# A nanobody against the thioesterase PaaI

This site on the hydroxyphenylacetyl-CoA thioesterase PaaI from Candidatus Verstraetearchaeota poses a problem of polar chemistry. Arginines and acidic side chains lie close together, beside exposed backbone running from a helix through a short loop into a strand. A binder covering this surface displaces water and has to offer those groups suitable partners in return.

Target sequence: MFRDEPYNDMQELLSKDRIASVFGIRMLECSPGKCRMEMVVDERMLNAYGSCHGSAIFALADVAFAVSCNSSGVKSVALSMNINYRRPVRGGDRLVAEAKEESGGSTTALYRIRITNSEGKLVALADGLAYRIRG

Starting nanobody (VHH): QVQLVESGGGLVQAGGSLRLSCAASRSIAGVNFIGWYRQAPGKQRELVADISKGGIPRYADSVKGRFTIARDNAKNTAYLQMNSLKPEDTAVYYCNAYRYDDGSVSLWGQGTQVTVSS

Predicted starting complex, target first:
Amino acid sequence: MFRDEPYNDMQELLSKDRIASVFGIRMLECSPGKCRMEMVVDERMLNAYGSCHGSAIFALADVAFAVSCNSSGVKSVALSMNINYRRPVRGGDRLVAEAKEESGGSTTALYRIRITNSEGKLVALADGLAYRIRG
Amino acid sequence: QVQLVESGGGLVQAGGSLRLSCAASRSIAGVNFIGWYRQAPGKQRELVADISKGGIPRYADSVKGRFTIARDNAKNTAYLQMNSLKPEDTAVYYCNAYRYDDGSVSLWGQGTQVTVSS
């Protein structure tokens, strides 16, 4: 069922995100317009070459984007996202996504999402444009 | 259903210590991370410390050197020793058990209040 009300508790928002559950994405910390999320790459996420599938990396980026843009209490949805993959990831590695608002107004906001591996090296860089749904 | 029960919270003066316990109703041996989040009024929950299945601890920067986490799989319990407490440590502390290999499970306790007075 569709929900019109914003979330004020980002752990609650995350608990209702079924893709986050499928990929095992959890929140490490969150403040308005910023969050850090974590995903451990498991065998189900590997592509045919044995590295983490880009779709799993994108799922991490998208969930981090959703949590951060909704963290201010205004329901927000994605209008567009772009991702660039910079480094392959092995199974068992831990990925951290940091999403941060770079610029925003009353209607839209632009976010940067940076994903790093357990060695702190850049795995992917994404940009997301959020639309704020004001009731 | 696995239940998590926190104990050990309370009121303490700055500089003091508390030890939190989290008892699980079933085995935690297969749980990938068990640990503690905290939530101050008006803020989101933040990870304070957790400890992996393999015994590797992780701490938030704000508590490093002051807090120590331990995991006792035989007793299905995790412990958080909190030393040198500061007023900014005041929060509700939630035990969290997290398993990612079945797509299903972040389990939360009901929370225990820690209040640090100056």

Positions are numbered sequentially along each chain, without an antibody numbering scheme. All structures and binding outcomes here come from computation, and none has been measured. Each trial mutates the best design so far, called the incumbent, and is judged against it.

At the start, the binder's framework lies along target residues 27 to 30 and reaches N8 to Q11. Its CDR loops meet target G24, R26, E38, V40 and R94.

## The arginine patch and its neighbors

Trial 1 changes D to N at position 50 in CDR2 and Y to W at position 98 in CDR3. Binder D50 forms a salt bridge with target R26, while Y98 lies against R26 and G24 and hydrogen-bonds to the G24 backbone. The pair is predicted to be severely damaging, and the model cannot place the variant reliably. Asparagine lacks the charge, and tryptophan is bulkier and has no hydroxyl, so either could be responsible.

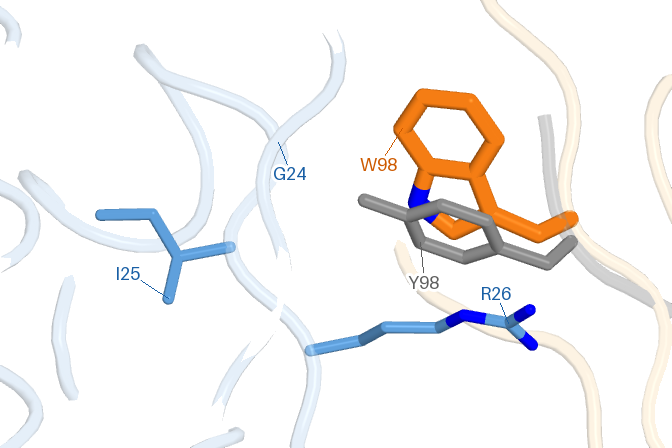
Y to W at position 98, overlaid on the incumbent's pose near target G24, I25 and R26, with the old side chain gray, the new one orange and target residues blue. Dashes in these pictures mark polar contacts in a single prediction; a bond that most other predictions lack is treated as absent in the text.

Trial 2 makes S to T at position 52 and R to Q at position 58, both in CDR2, and S to Y at position 104 in CDR3. Binder S52 has no lasting contact, and S104 only grazes target S21. R58 pairs with target E38 but sits near the positive R26 and R94. The variant is expected to be a stronger binder and becomes the incumbent. Q58 hydrogen-bonds to R94, Y104 rests on G24, and T52 stays clear of the target. Relief of charge repulsion and added packing are both plausible causes.

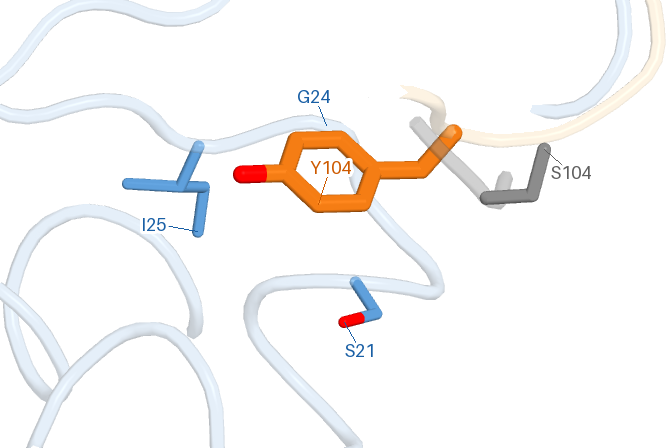
S to Y at position 104, with target S21, G24 and I25.

Trial 3 pairs D to S at position 50 with Y to D at position 100 in CDR3. The old residues supply the salt bridge to target R26 and packing on target V40, respectively. By the model, this variant is far less likely to bind, and no dependable pose emerges. Serine cannot balance the arginine's charge, and aspartate is a poor partner for valine, so both may contribute.

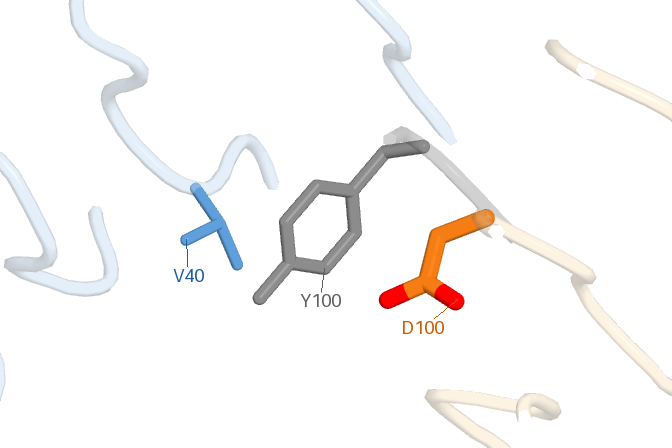
Y to D at position 100, overlaid on the incumbent's pose beside target V40.

## The aromatic residues around target G24 and R26

Trial 4 introduces F to E at position 33 in CDR1, Y to L at position 98 and Y to R at position 104. Binder F33 and Y98 both lean on target R26, Y98 bonds to the G24 backbone, and Y104 covers G24. The combination is computed to be highly unfavorable, leaving the binding mode unresolved. Glutamate could in principle pair with R26, but it evidently does not make up for this loss of aromatic rings, whose flat faces suit an arginine.

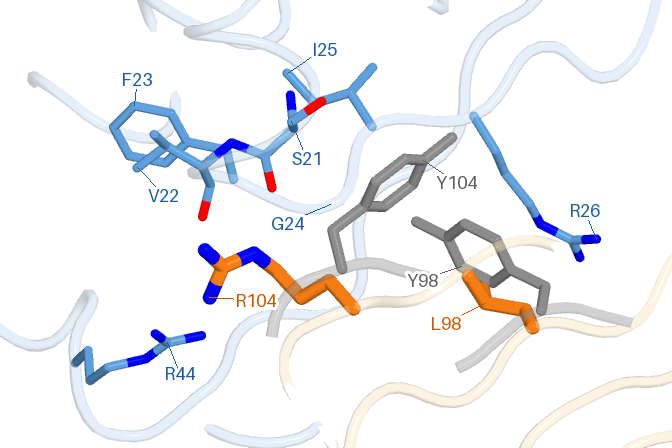
Y to R at position 104 and Y to L at position 98, overlaid on the incumbent's pose near target S21 to R26 and R44.

Trial 5 takes Y to R at position 98 and Y to M at position 104, replacing the rings that touch target R26 and G24 and the hydrogen bond from Y98. A much weaker binder is expected, with no trustworthy placement. Arginine at 98 would bring a positive charge up against R26, a likely source of trouble.

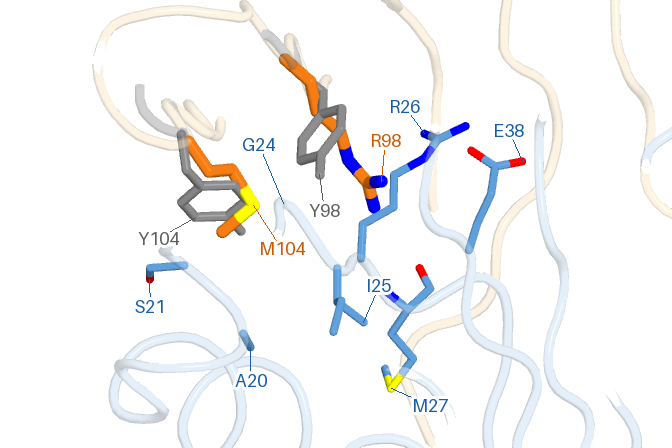
Y to M at position 104 and Y to R at position 98, overlaid on the incumbent's pose near target S21, G24, R26 and E38.

In trial 6, the mutations are F to D at position 33 and Y to D at position 100, where the rings contact target R26 and V40, respectively. They are predicted to be very damaging, and the complex is left uncertain. Small carboxylates probably cannot fill the space, and they are costly to strip of water even near an arginine.

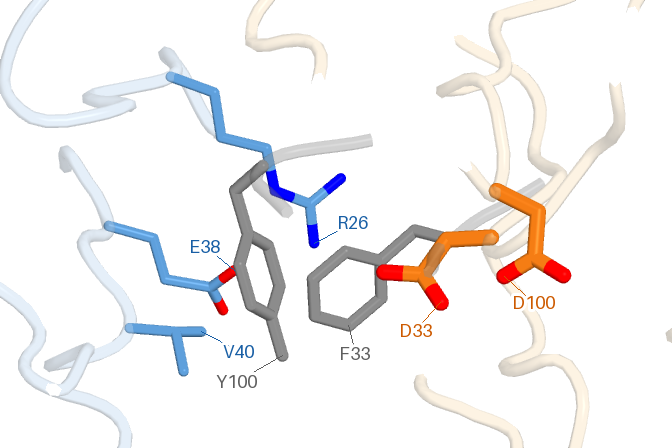
F to D at position 33 and Y to D at position 100, overlaid on the incumbent's pose near target R26, E38 and V40.

Trial 7 combines Q to W at position 58, Y to E at position 98 and Y to M at position 104. Binder Q58 bonds to target R94, Y98 engages R26 and the G24 backbone, and Y104 lies on G24. The result is computed to be strongly unfavorable, without a credible pose. Variants with either charge at 98 have now fared badly, which suggests a need for the ring, although the accompanying mutations cloud that reading.

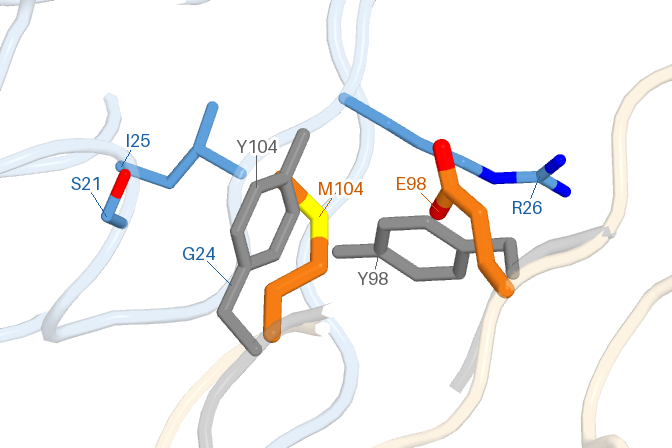
Y to M at position 104 and Y to E at position 98, overlaid on the incumbent's pose near target S21, G24, I25 and R26.

Trial 8 uses Y to F at position 98, Y to G at position 100 and Y to M at position 104. These tyrosines touch target R26 and the G24 backbone, V40, and G24, respectively. The variant is less likely to bind, by the model, though it keeps a defined pose. F98 packs against G24 and R26 without the hydrogen bond, G100 only brushes target G24 and R44, and M104 skims S21. Binder R45 gains a salt bridge to target D9, but the thinner CDR3 contacts seem to outweigh it. Because a pose survives with M104, methionine alone is unlikely to explain trials 5 and 7.

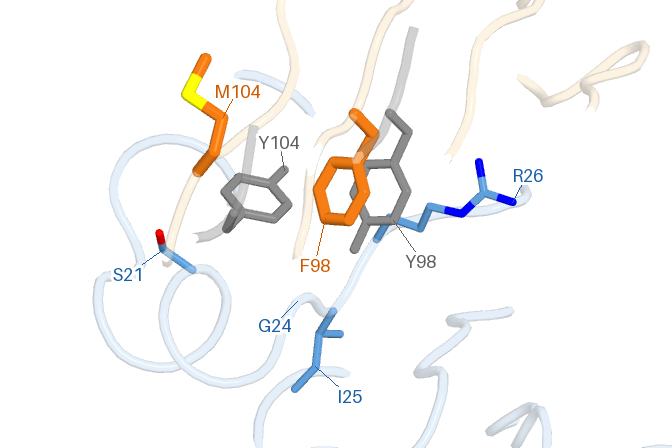
Y to F at position 98 and Y to M at position 104, with target S21, G24, I25 and R26.

Trial 9 brings together Q to V at position 58, Y to F at position 98 and Y to H at position 100. The old side chains bond to target R94, engage R26 and the G24 backbone, and pack on V40, in that order. The model expects a far weaker binder. V58 has no persistent partner, F98 again packs without a hydrogen bond, and H100 makes only glancing contact with target V40 and R44. The larger drop than in trial 8 may reflect the lost bond to R94, though positions 100 and 104 also differ.

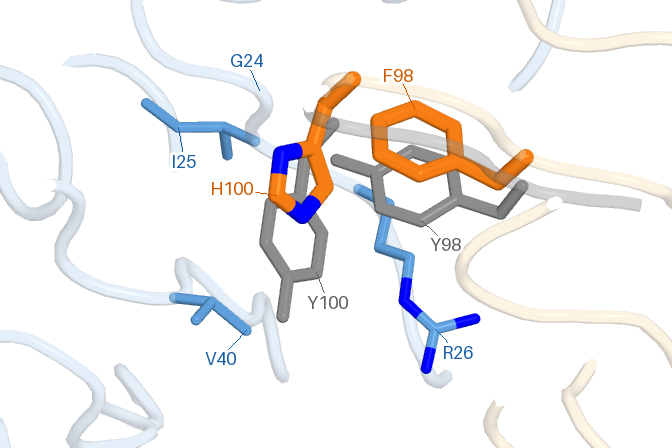
Y to F at position 98 and Y to H at position 100, with target G24, I25, R26 and V40.

Trial 10 changes F to L at position 33 and Y to Q at position 104, whose rings sit on target R26 and G24, respectively. This is predicted to be heavily damaging, and no pose can be assigned with confidence. The starting design and trial 8 both dock without a ring at 104, so suspicion falls on position 33, where leucine is hydrophobic but offers no aromatic face.

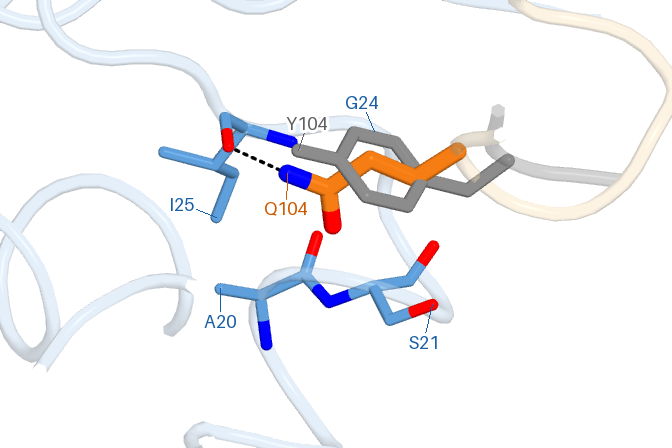
Y to Q at position 104, with target A20, S21, G24 and I25.

Trial 11 makes D to Y at position 50 and Y to A at position 98. Both old residues hold target R26, by charge and by packing, and Y98 also bonds to the G24 backbone. Binding is far less likely, by the model, which finds no convincing arrangement. A ring at 50 apparently cannot stand in for the salt bridge and the ring at 98 together.

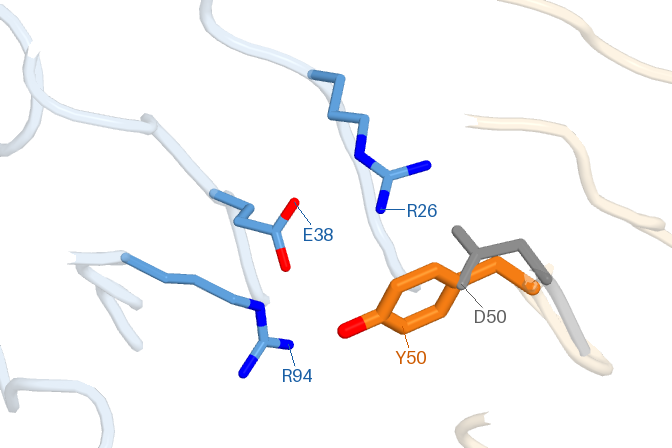
D to Y at position 50, overlaid on the incumbent's pose near target R26, E38 and R94.

Trial 12 introduces F to I at position 33, D to N at position 50 and Y to K at position 104. Binder F33 and D50 contact target R26, and Y104 contacts G24. The set is computed to be very unfavorable, and its placement is unreliable. Removing both a ring and a countercharge from R26 is a likely cause, though the lysine may contribute.

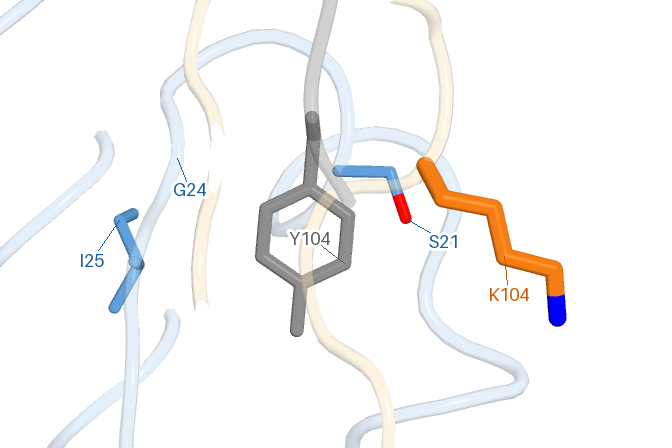
Y to K at position 104, overlaid on the incumbent's pose near target S21, G24 and I25.

## CDR3 and the helix at target S21

Trial 13 makes I to R at position 56 in CDR2 and Y to S at position 104. Binder I56 has no regular contact, and Y104 packs on target G24. The mutations are predicted to be advantageous, and this design becomes the incumbent. S104 nestles against target S21, hydrogen-bonding to its backbone and side chain, with a link between the two main chains. Binder Y98 adds a bond to the target's I25 backbone. A closer fit of CDR3 may explain the gain, but serine only grazed S21 in the starting design, so R56 could matter indirectly despite making no lasting contact.

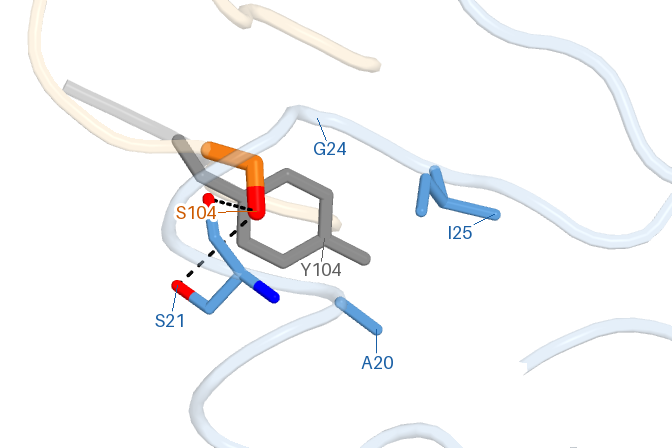
Y to S at position 104, with target A20, S21, G24 and I25.

Trial 14 tries G to D at position 54 in CDR2 and S to Y at position 104. Binder G54 has no stable partner, while S104 is bonded to target S21. The variant is expected to be a weaker binder. D54 stays off the target, and Y104 packs along target V22, F23 and G24 and hydrogen-bonds to D42 and R44. However, the S21 bonds and the link from Y98 to I25 disappear. Those losses may outweigh the new contacts, or replacing glycine may strain CDR2.

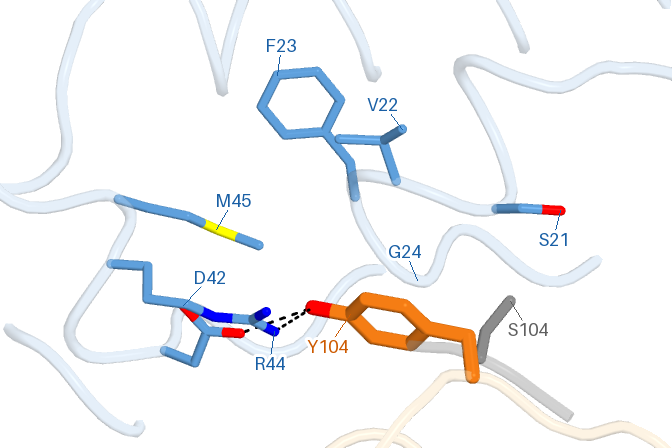
S to Y at position 104, with target S21 to G24, D42 and R44.

Trial 15 changes D to G at position 102, S to Y at position 104 and V to I at position 105, all in CDR3. Only S104 has a consistent contact, with target S21. The combination is computed to be favorable and is carried forward. This time Y104 keeps main-chain hydrogen bonds to S21 while packing on target F23 and G24. Binder Y100 gains a hydrogen bond to target R44, and both it and F33 leave V40. G102 and I105 remain out of contact, but they may let the loop accommodate the ring and the backbone bonds together. The absence of D54 could also account for the difference from trial 14.

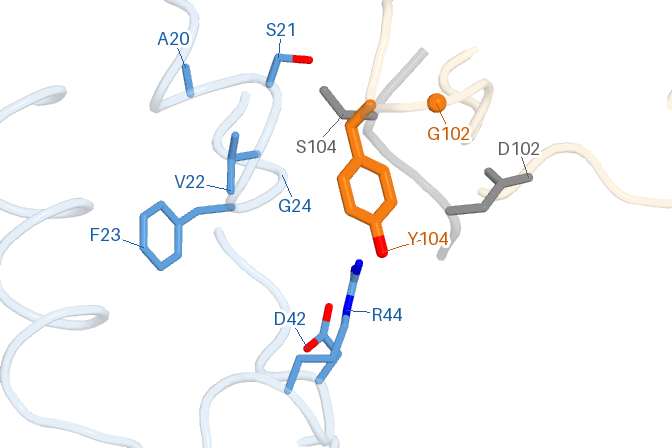
S to Y at position 104 and D to G at position 102, with target A20 to G24, D42 and R44.

## The whole interface

The design from trial 15 is the best overall. It is expected to be a much stronger binder than the start, and its modelled interface is confident. It differs from the start by T52, R56, Q58, G102, Y104 and I105.

Final sequence: QVQLVESGGGLVQAGGSLRLSCAASRSIAGVNFIGWYRQAPGKQRELVADITKGGRPQYADSVKGRFTIARDNAKNTAYLQMNSLKPEDTAVYYCNAYRYDGGYISLWGQGTQVTVSS

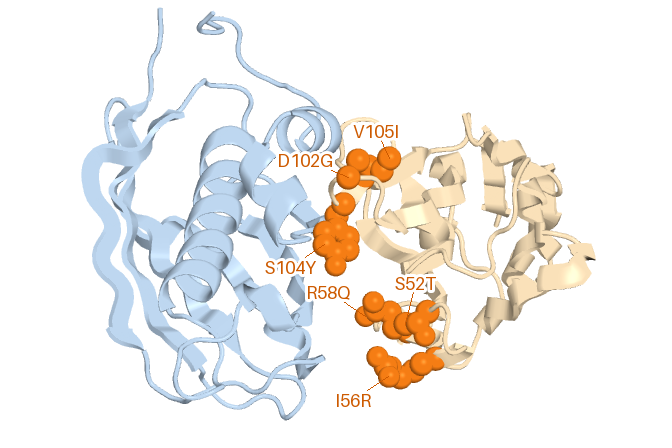
The final complex, with the target pale blue, the binder pale orange and side chains that differ from the start as orange spheres.

## What the target wants

Every trial combines mutations, so preferences at single positions are inferences. The predictions favor surrounding target R26 with an acid at binder position 50 and aromatic rings at 33 and 98. Tyrosine suits 98 because it can also bond to the G24 backbone. They favor neutral, polar glutamine at 58, which bonds to target E38 and R94 in the final design, and tyrosine at 100, which reaches V40 or R44. At 104, serine and tyrosine both appear in improved designs, and the best arrangement joins backbone bonding to S21 with packing on F23 and G24.

The framework contacts are present throughout the incumbents but untested by mutation. Binder Y37 and L47 bond to the backbone of target M27 and L28, Q44 to that of N8 and M10, and R45 and W108 pack on Q11, with R45 also bridging to D9 in the final design. Binder E46 sits close to target E29, an unresolved pairing of like charges.

The predictions disfavor neutralizing D50, trading the rings at 33, 98 or 100 for charged or smaller side chains, and placing hydrophobic residues at 58.